Engineer: The target is a bacterial thioredoxin-like fold domain-containing protein: MDAVAYIDAEVIGFVNDTLVPLRLAAADPLLGPRYRIKWTPTLLILDAEGVEQYRTLGFYPPQELIPSLLLGIGKARFNQPDRPAACDCFSSIIDRYPASPQAPEALYLNGVSRYIETHDVANLVAIYDRLAAGYPDSPWLTRADPYRLLKK

The starting minibinder has 69 residues: SEEIKRLIELLRMLMQQLYDAKKELAEALAAGGGSADIRAEIRDIKNYIEELFFIIRDISKKLIEKLRQ

Structure prediction before any mutation:
């Protein structure tokens, strides 16, 4: 089954503005094997060299799909590297999809990216403070726990 | 309590996280296969390890500066 999520207007607008959208049959004789497609639908995010940066399996409603795509794009930009562009993606998840499962990870990676760019420990403290306030049960708060020691 | 003590404890916690992440990486590599899920997990763990090295190095520099005061 082709990705039904592309028919939602918000998802279609996001894909057309952010990515070069491609749709492939699961049985495509060249690209199916190249990317080891085992399930349909499968969504891939590739960089300009065709290297896979992110993968998600199965159908997602638009509210879940967009934060998944943003996280994948953000990680791809992080790895290029283009950390400011990565932060744009992570900030979009935090601001527009705060209830998404991707939001705690986006918050963490955004703060680390900003720390790497600035060496300002305030960015690490902010990771802890915001995760503790908004996502207290998240394993990402556990990862950020040491940063609370930078506050004093 | 003194900032030096907090920086030492922070470094201890980060070094433990690094050790745990290296162990997770070894386990993911040993799981083998060409699974896309495993490859993504390995990439994420490797990125995390690099981030920890960066942060540990920077915090170590701050600790050394404080010890020289």
């Amino acid at each position: 089954m082709d990705a039904v999520a592309y028919i939602d207007a918000e998802v279609i607008g996001f894909v057309n503005d952010t990515l070069v959208p491609l749709r492939l049959a699961a049985a495509d004789p060249l690209l199916g094997p190249r990317y080891r497609i085992k399930w349909t639908p499968t969504l891939l995010i590739l960089d300009a060299e065709g290297v896979e940066q992110y993968r998600t399996l199965g159908f997602y409603p638009p509210q879940e799909l967009i934060p998944s795509l943003l996280l994948g794009i953000g990680k791809a930009r992080f790895n290029q590297p283009d950390r400011p562009a990565a932060c744009d993606c992570f900030s979009s998840i935090i601001d527009r999809y705060p209830a998404s499962p991707q939001a705690p990870e986006a918050l963490y990676l955004n703060g680390v990216s900003r720390y790497i760019e600035t060496h300002d420990v305030a960015n690490l403290v902010a990771i802890y403070d915001r995760l503790a306030a908004g996502y207290p049960d998240s394993p990402w708060l556990t990862r950020a726990d040491p940063y609370r020691l930078l506050k004093k | 309590s003194e900032e030096i003590k907090r920086l030492i404890e922070l470094l201890r916690m980060l070094m433990q996280q690094l050790y745990d992440a290296k162990k997770e990486l070894a386990e993911a590599l040993a799981a083998g296969g060409g699974s896309a899920d495993i490859r993504a997990e390995i990439r994420d763990i490797k990125n995390y390890i690099e981030e920890l090295f960066f942060i540990i190095r920077d915090i170590s520099k701050k600790l050394i500066e404080k010890l020289r005061q």

Where do they meet?

Analyst: On a mostly helical face. The binder's first helix lies against target P146, L149 and L150, while its second runs past target K75, N79, F78, V112, Y115 and H119. Every structure and binding effect here is computed, not measured.

Engineer: Could binder mutation N47->S cost some grip on the target?

Analyst: No, the predicted grip tightens. Like N47, S47 in the second helix hydrogen-bonds to target N79. Serine may make that bond with less bulk and less flexibility to surrender. This mutant becomes the incumbent.

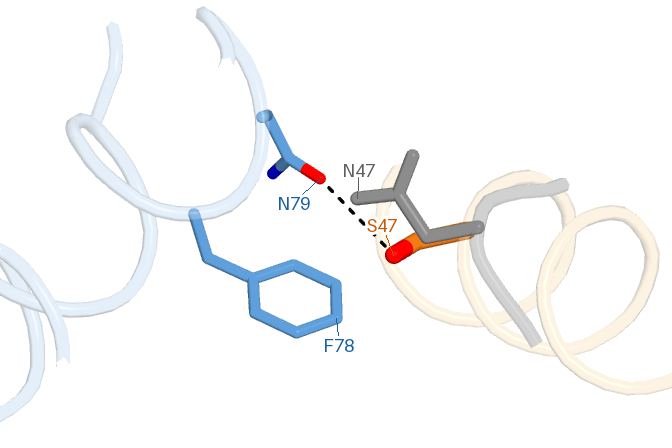
N47->S beside target F78 and N79, with the old side chain gray, the new one orange and target residues blue. Dashes in these pictures mark polar contacts in a single prediction; some don't hold up in repeat predictions, and the text doesn't count them.

Engineer: Would M13->Q leave binding unaffected?

Analyst: Yes, essentially, in the prediction. Either side chain rests on target P146 from the first helix, suggesting this spot tolerates a polar tip. The incumbent stays.

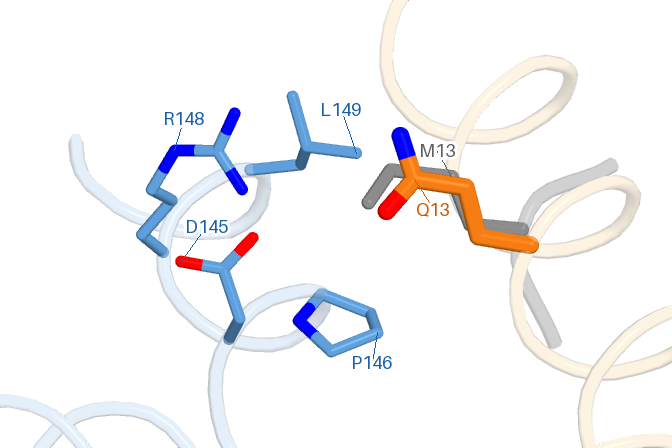
M13->Q near target D145, P146, R148 and L149.

Engineer: How does D44->S with D58->S compare with the incumbent?

Analyst: It probably underperforms by a wide margin. In the second helix, S44 loses the salt bridge to target K75, and S58 keeps the hydrogen bond to target Y115 but not to H119. Either loss could be responsible.

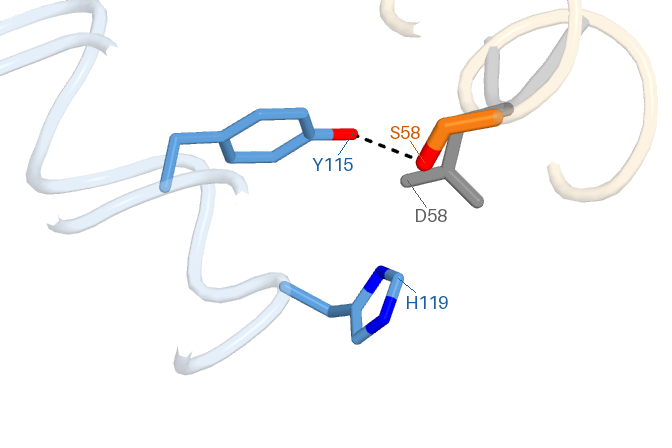
D58->S with target Y115 and H119.

Engineer: Do L10->I and Q17->L make a better or a worse binder?

Analyst: A far worse one, as modelled. In the first helix, I10 still meets target L149 and L150 but misses P146. L17 touches P146 but cannot make glutamine's hydrogen bond to the target's R143 backbone. Their effects cannot be separated.

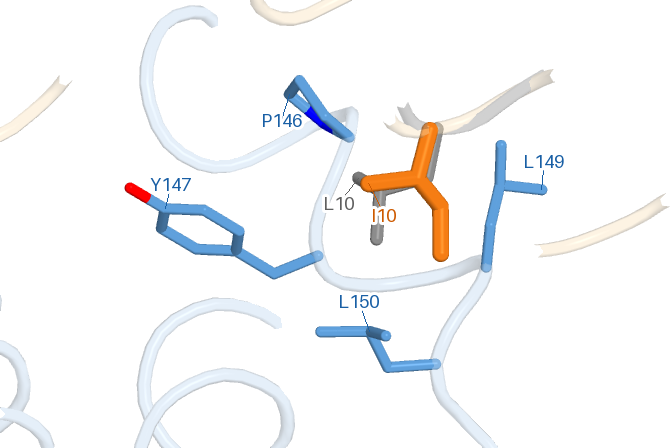
L10->I with target P146, Y147, L149 and L150.

Engineer: Could E9->L loosen the grip?

Analyst: Yes, the computed grip loosens sharply. E9 lies against target L149, whereas L9 finds no lasting partner. The binder shifts, gaining bonds to target R143 but pulling L10 off target L149 and L150. The contacts don't explain why it moves.

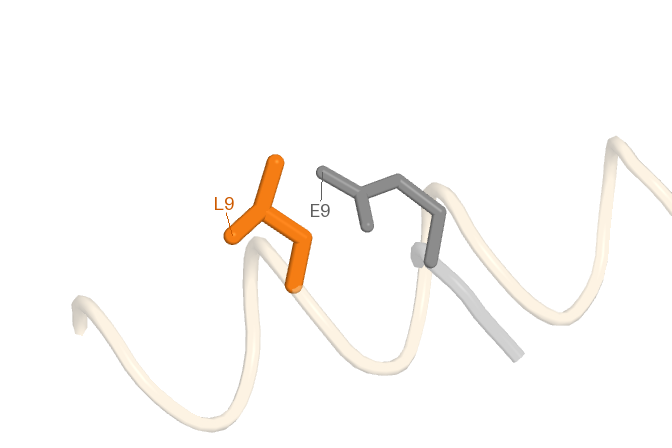
E9->L, with the old binder overlaid on the new pose.

Engineer: Is binding indifferent to D44->N plus D58->Y?

Analyst: No, predicted binding drops steeply. Neutral N44 gives up the salt bridge to target K75. Y58 packs against target Y115 and I116 and bonds to H119, but loses the Y115 hydrogen bond. Binder S47 also lets go of target N79.

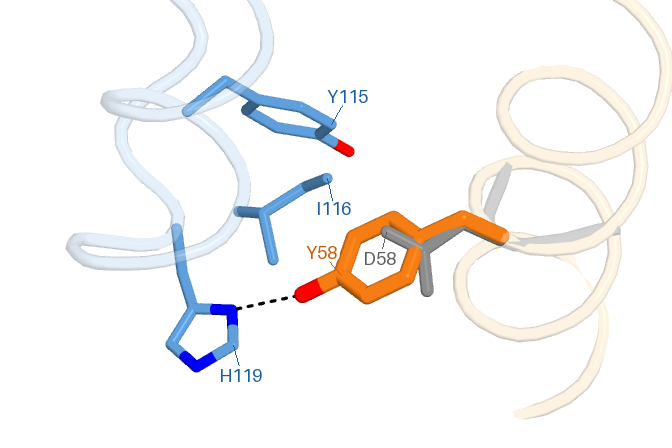
D58->Y with target Y115, I116 and H119, the old binder overlaid on the new pose.

Engineer: Evaluate L14->V with K62->N against the incumbent.

Analyst: It probably falls far short. V14 still touches target P146, but N62, late in the second helix, only grazes target V121, where lysine's long chain rests. The bond from binder S47 to target N79 disappears too. Shorter side chains may fit less snugly, though neither can be blamed individually.

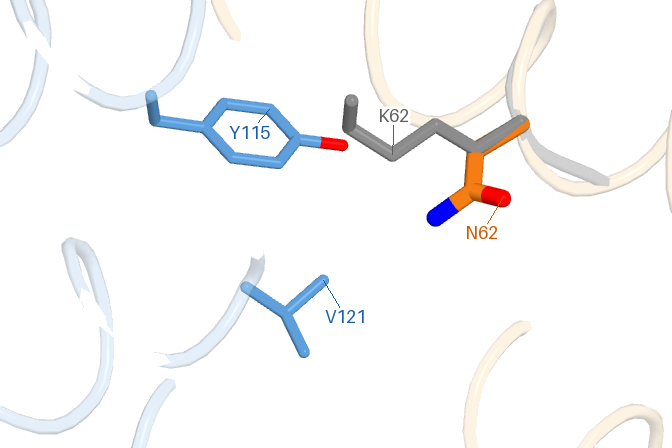
K62->N with target Y115 and V121, the old binder overlaid on the new pose.

Engineer: Better or worse with R6->W and G34->R?

Analyst: Much worse, by prediction. Early in the first helix, W6 leans on target L149, whereas R6 meets K152. In the loop, R34 loses glycine's backbone hydrogen bond to target R36. The binder shifts, and its E9 and L10 leave target L149, perhaps displaced by the large ring.

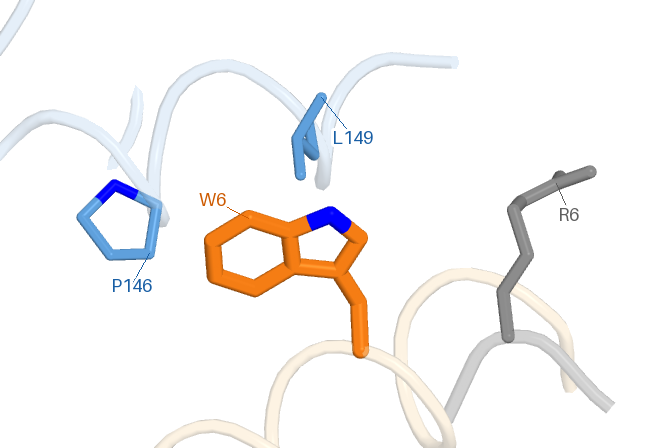
R6->W with target P146 and L149, the old binder overlaid on the new pose.

Engineer: Could L10->M cost some grip?

Analyst: No, the expected grip stays about the same. M10 keeps target P146, L149 and L150 and adds Y147. A flexible hydrophobic chain seems to suit this patch about as well as leucine, which stays.

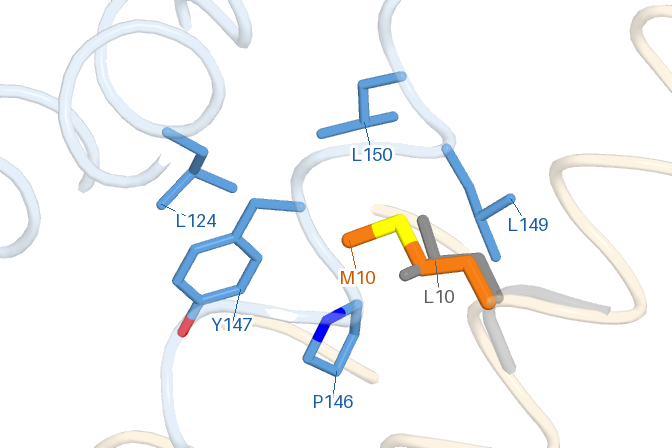
L10->M among target L124, P146, Y147, L149 and L150.

Engineer: Would R6->F and D58->I leave binding unchanged?

Analyst: No, predicted binding falls heavily, and no reliable arrangement of the complex emerges. Isoleucine cannot make aspartate's hydrogen bonds to target Y115 and H119, but the new contacts are unknown, and F6 could be responsible too.

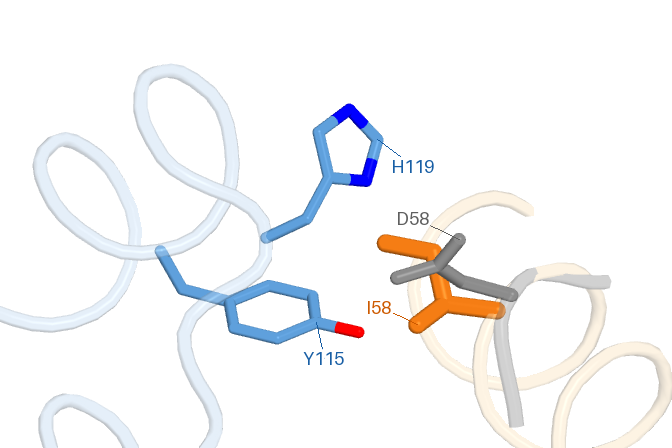
D58->I with target Y115 and H119, the mutant overlaid on the earlier design's pose.

Engineer: How does M13->Q with E51->Q measure up?

Analyst: It probably outperforms the incumbent. Q13 stays on target P146. Midway along the second helix, Q51 packs against target F78 and V112, giving up glutamate's contact and hydrogen bond with target Y108. Since M13->Q alone is neutral, the gain likely involves Q51, perhaps because an amide is easier than a charge to bury among hydrophobic residues. Both mutations enter the new incumbent.

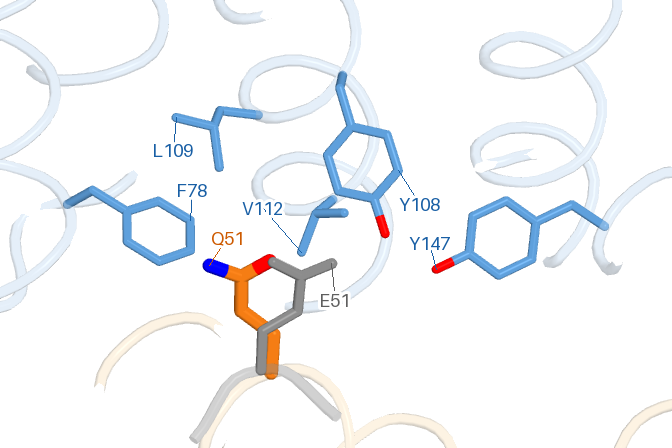
E51->Q among target F78, Y108, L109, V112 and Y147.

Engineer: Do E9->F and D44->S make it better or worse?

Analyst: Far worse, as computed. F9 keeps contact with target L149, but S44 forfeits the K75 salt bridge, and binder S47 loses target N79. Every mutant lacking D44 fares badly, though each carries a second mutation.

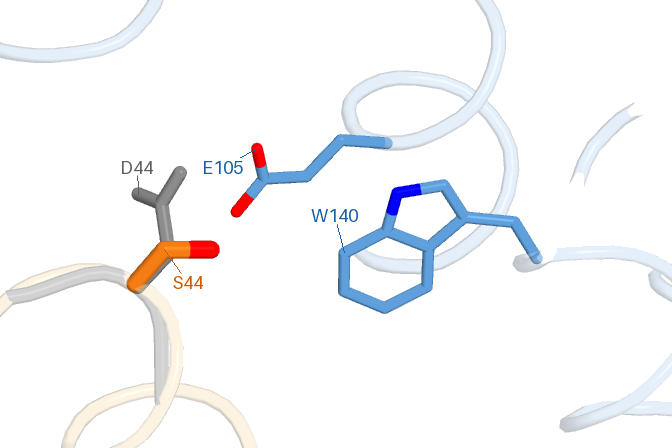
D44->S near target E105 and W140, the old binder overlaid on the new pose.

Engineer: Could S47->H weaken the hold?

Analyst: Yes, the modelled hold weakens greatly. H47 packs against target F78 and L109 but drops the hydrogen bond to N79. Asparagine and serine both make that bond, so this position appears to want a small polar partner.

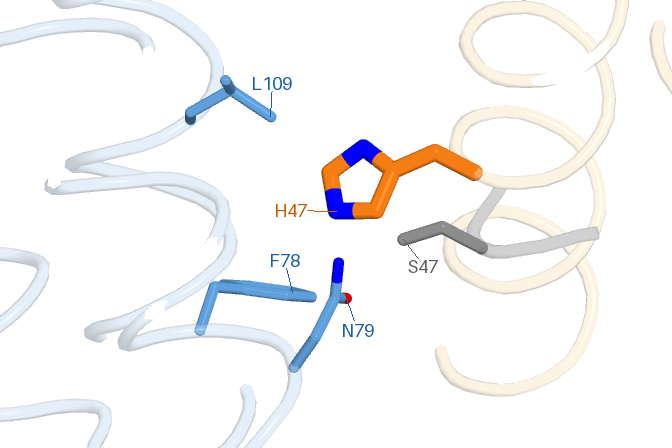
S47->H with target F78, N79 and L109.

Engineer: Is it true that Q17->Y would leave binding unaffected?

Analyst: Yes, predicted binding is essentially unaffected. Y17 swaps the hydrogen bond to the target's R143 backbone for one to the T142 backbone, and its ring lies against R143 and P146. That looks like an even trade, and Q17 stays.

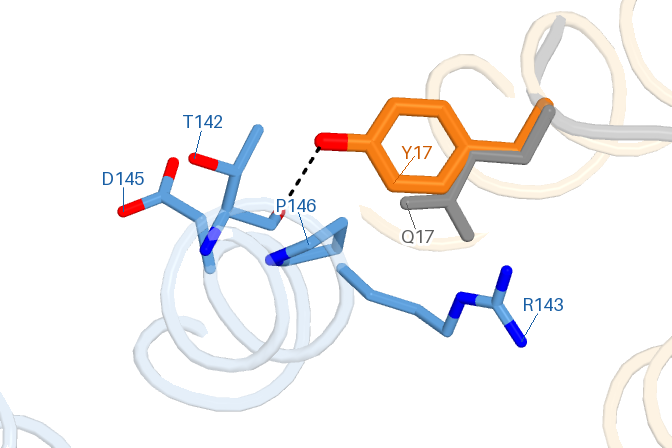
Q17->Y with target T142, R143, D145 and P146.

Engineer: Evaluate L10->I together with R39->H.

Analyst: It probably underperforms the incumbent. H39, in the second helix, removes a like-charge encounter with target R36 but finds no stable partner. I10 again misses target P146. Isoleucine's early branch may fit poorly here, though its effect is never isolated.

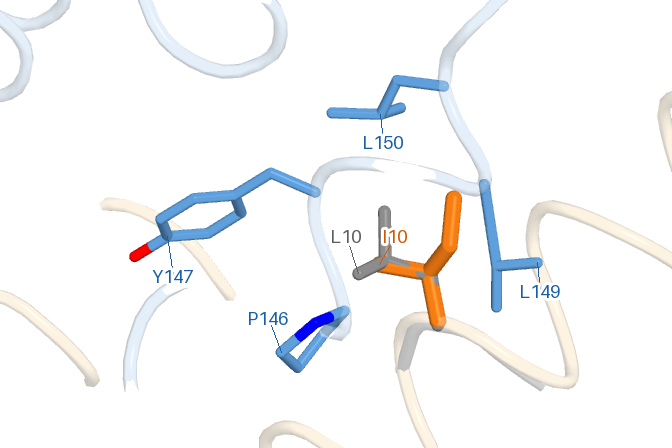
L10->I beside target P146, Y147, L149 and L150.

Engineer: Does R6->A give a better or a worse binder?

Analyst: Neither; it stays comparable in the prediction. A6 loses arginine's hydrogen bond to the target's K151 backbone and only brushes L149, so that bond appears dispensable. The incumbent keeps R6.

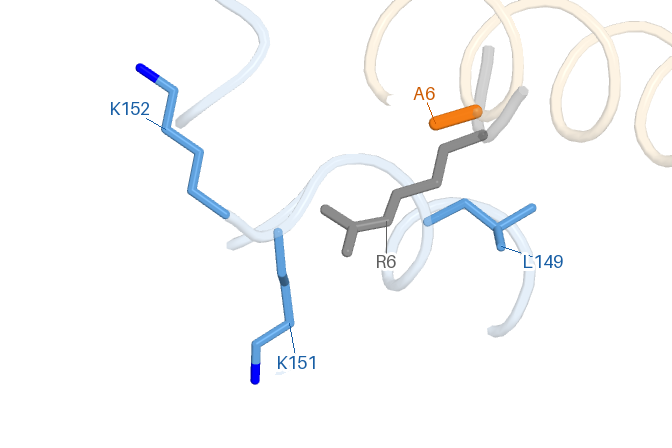
R6->A near target L149, K151 and K152.

Engineer: Could D58->E cost any grip?

Analyst: Yes, the predicted grip loosens dramatically. E58 keeps the charge and the hydrogen bond to target H119 but loses the one to Y115. Binder F54 and K62 also lose contacts with H119. One extra carbon seems to spoil the geometry needed to bond both rings.

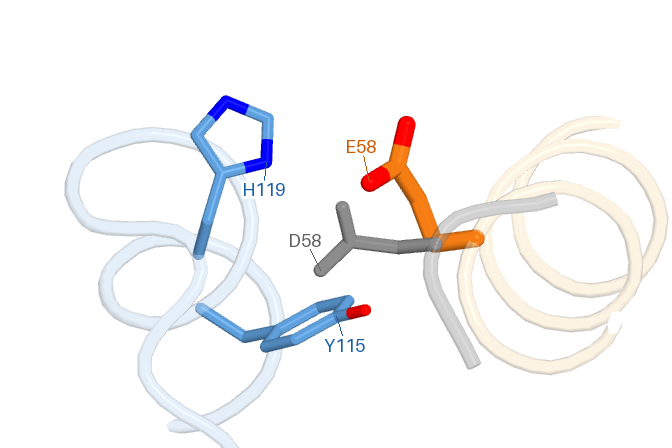
D58->E with target Y115 and H119.

Engineer: Which design is best overall?

Analyst: The incumbent carrying M13->Q, N47->S and E51->Q, predicted with a confident interface to bind far better than the start: SEEIKRLIELLRQLMQQLYDAKKELAEALAAGGGSADIRAEIRDIKSYIEQLFFIIRDISKKLIEKLRQ

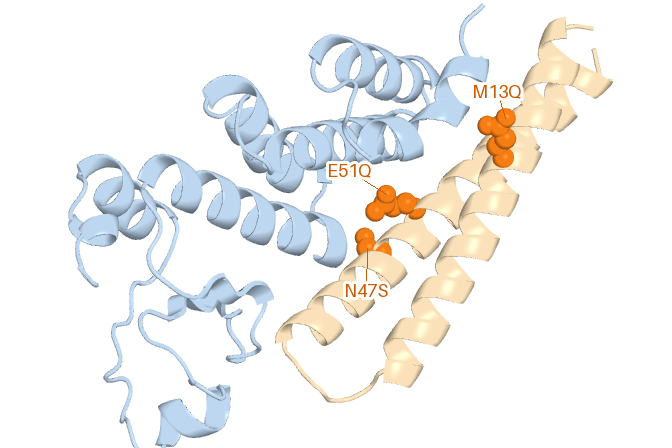
The final complex, with the target pale blue, the binder pale orange and side chains that differ from the start as orange spheres.

Engineer: What does this target want from a binder?

Analyst: On the second helix, the predictions favor aspartate at 58, bonding to both target Y115 and H119; serine at 47 for target N79; and neutral glutamine at 51 against target F78 and V112. Less directly, they support D44 paired with target K75 and K62 along target V121. Binder F54 and I55 supply hydrophobic packing around target Y115, but are never varied.

On the first helix, they favor leucine or methionine at 10, covering target P146, L149 and L150, with glutamate kept at 9. Position 17 accepts glutamine or tyrosine, both bonding to the target backbone, while 13 tolerates methionine or glutamine and 6 tolerates alanine.

They argue against lengthening D58, histidine at 47 and leucine at 9. Isoleucine at 10, aromatics at 6 and loss of the charge at 44 are also suspect, though seen only alongside other mutations.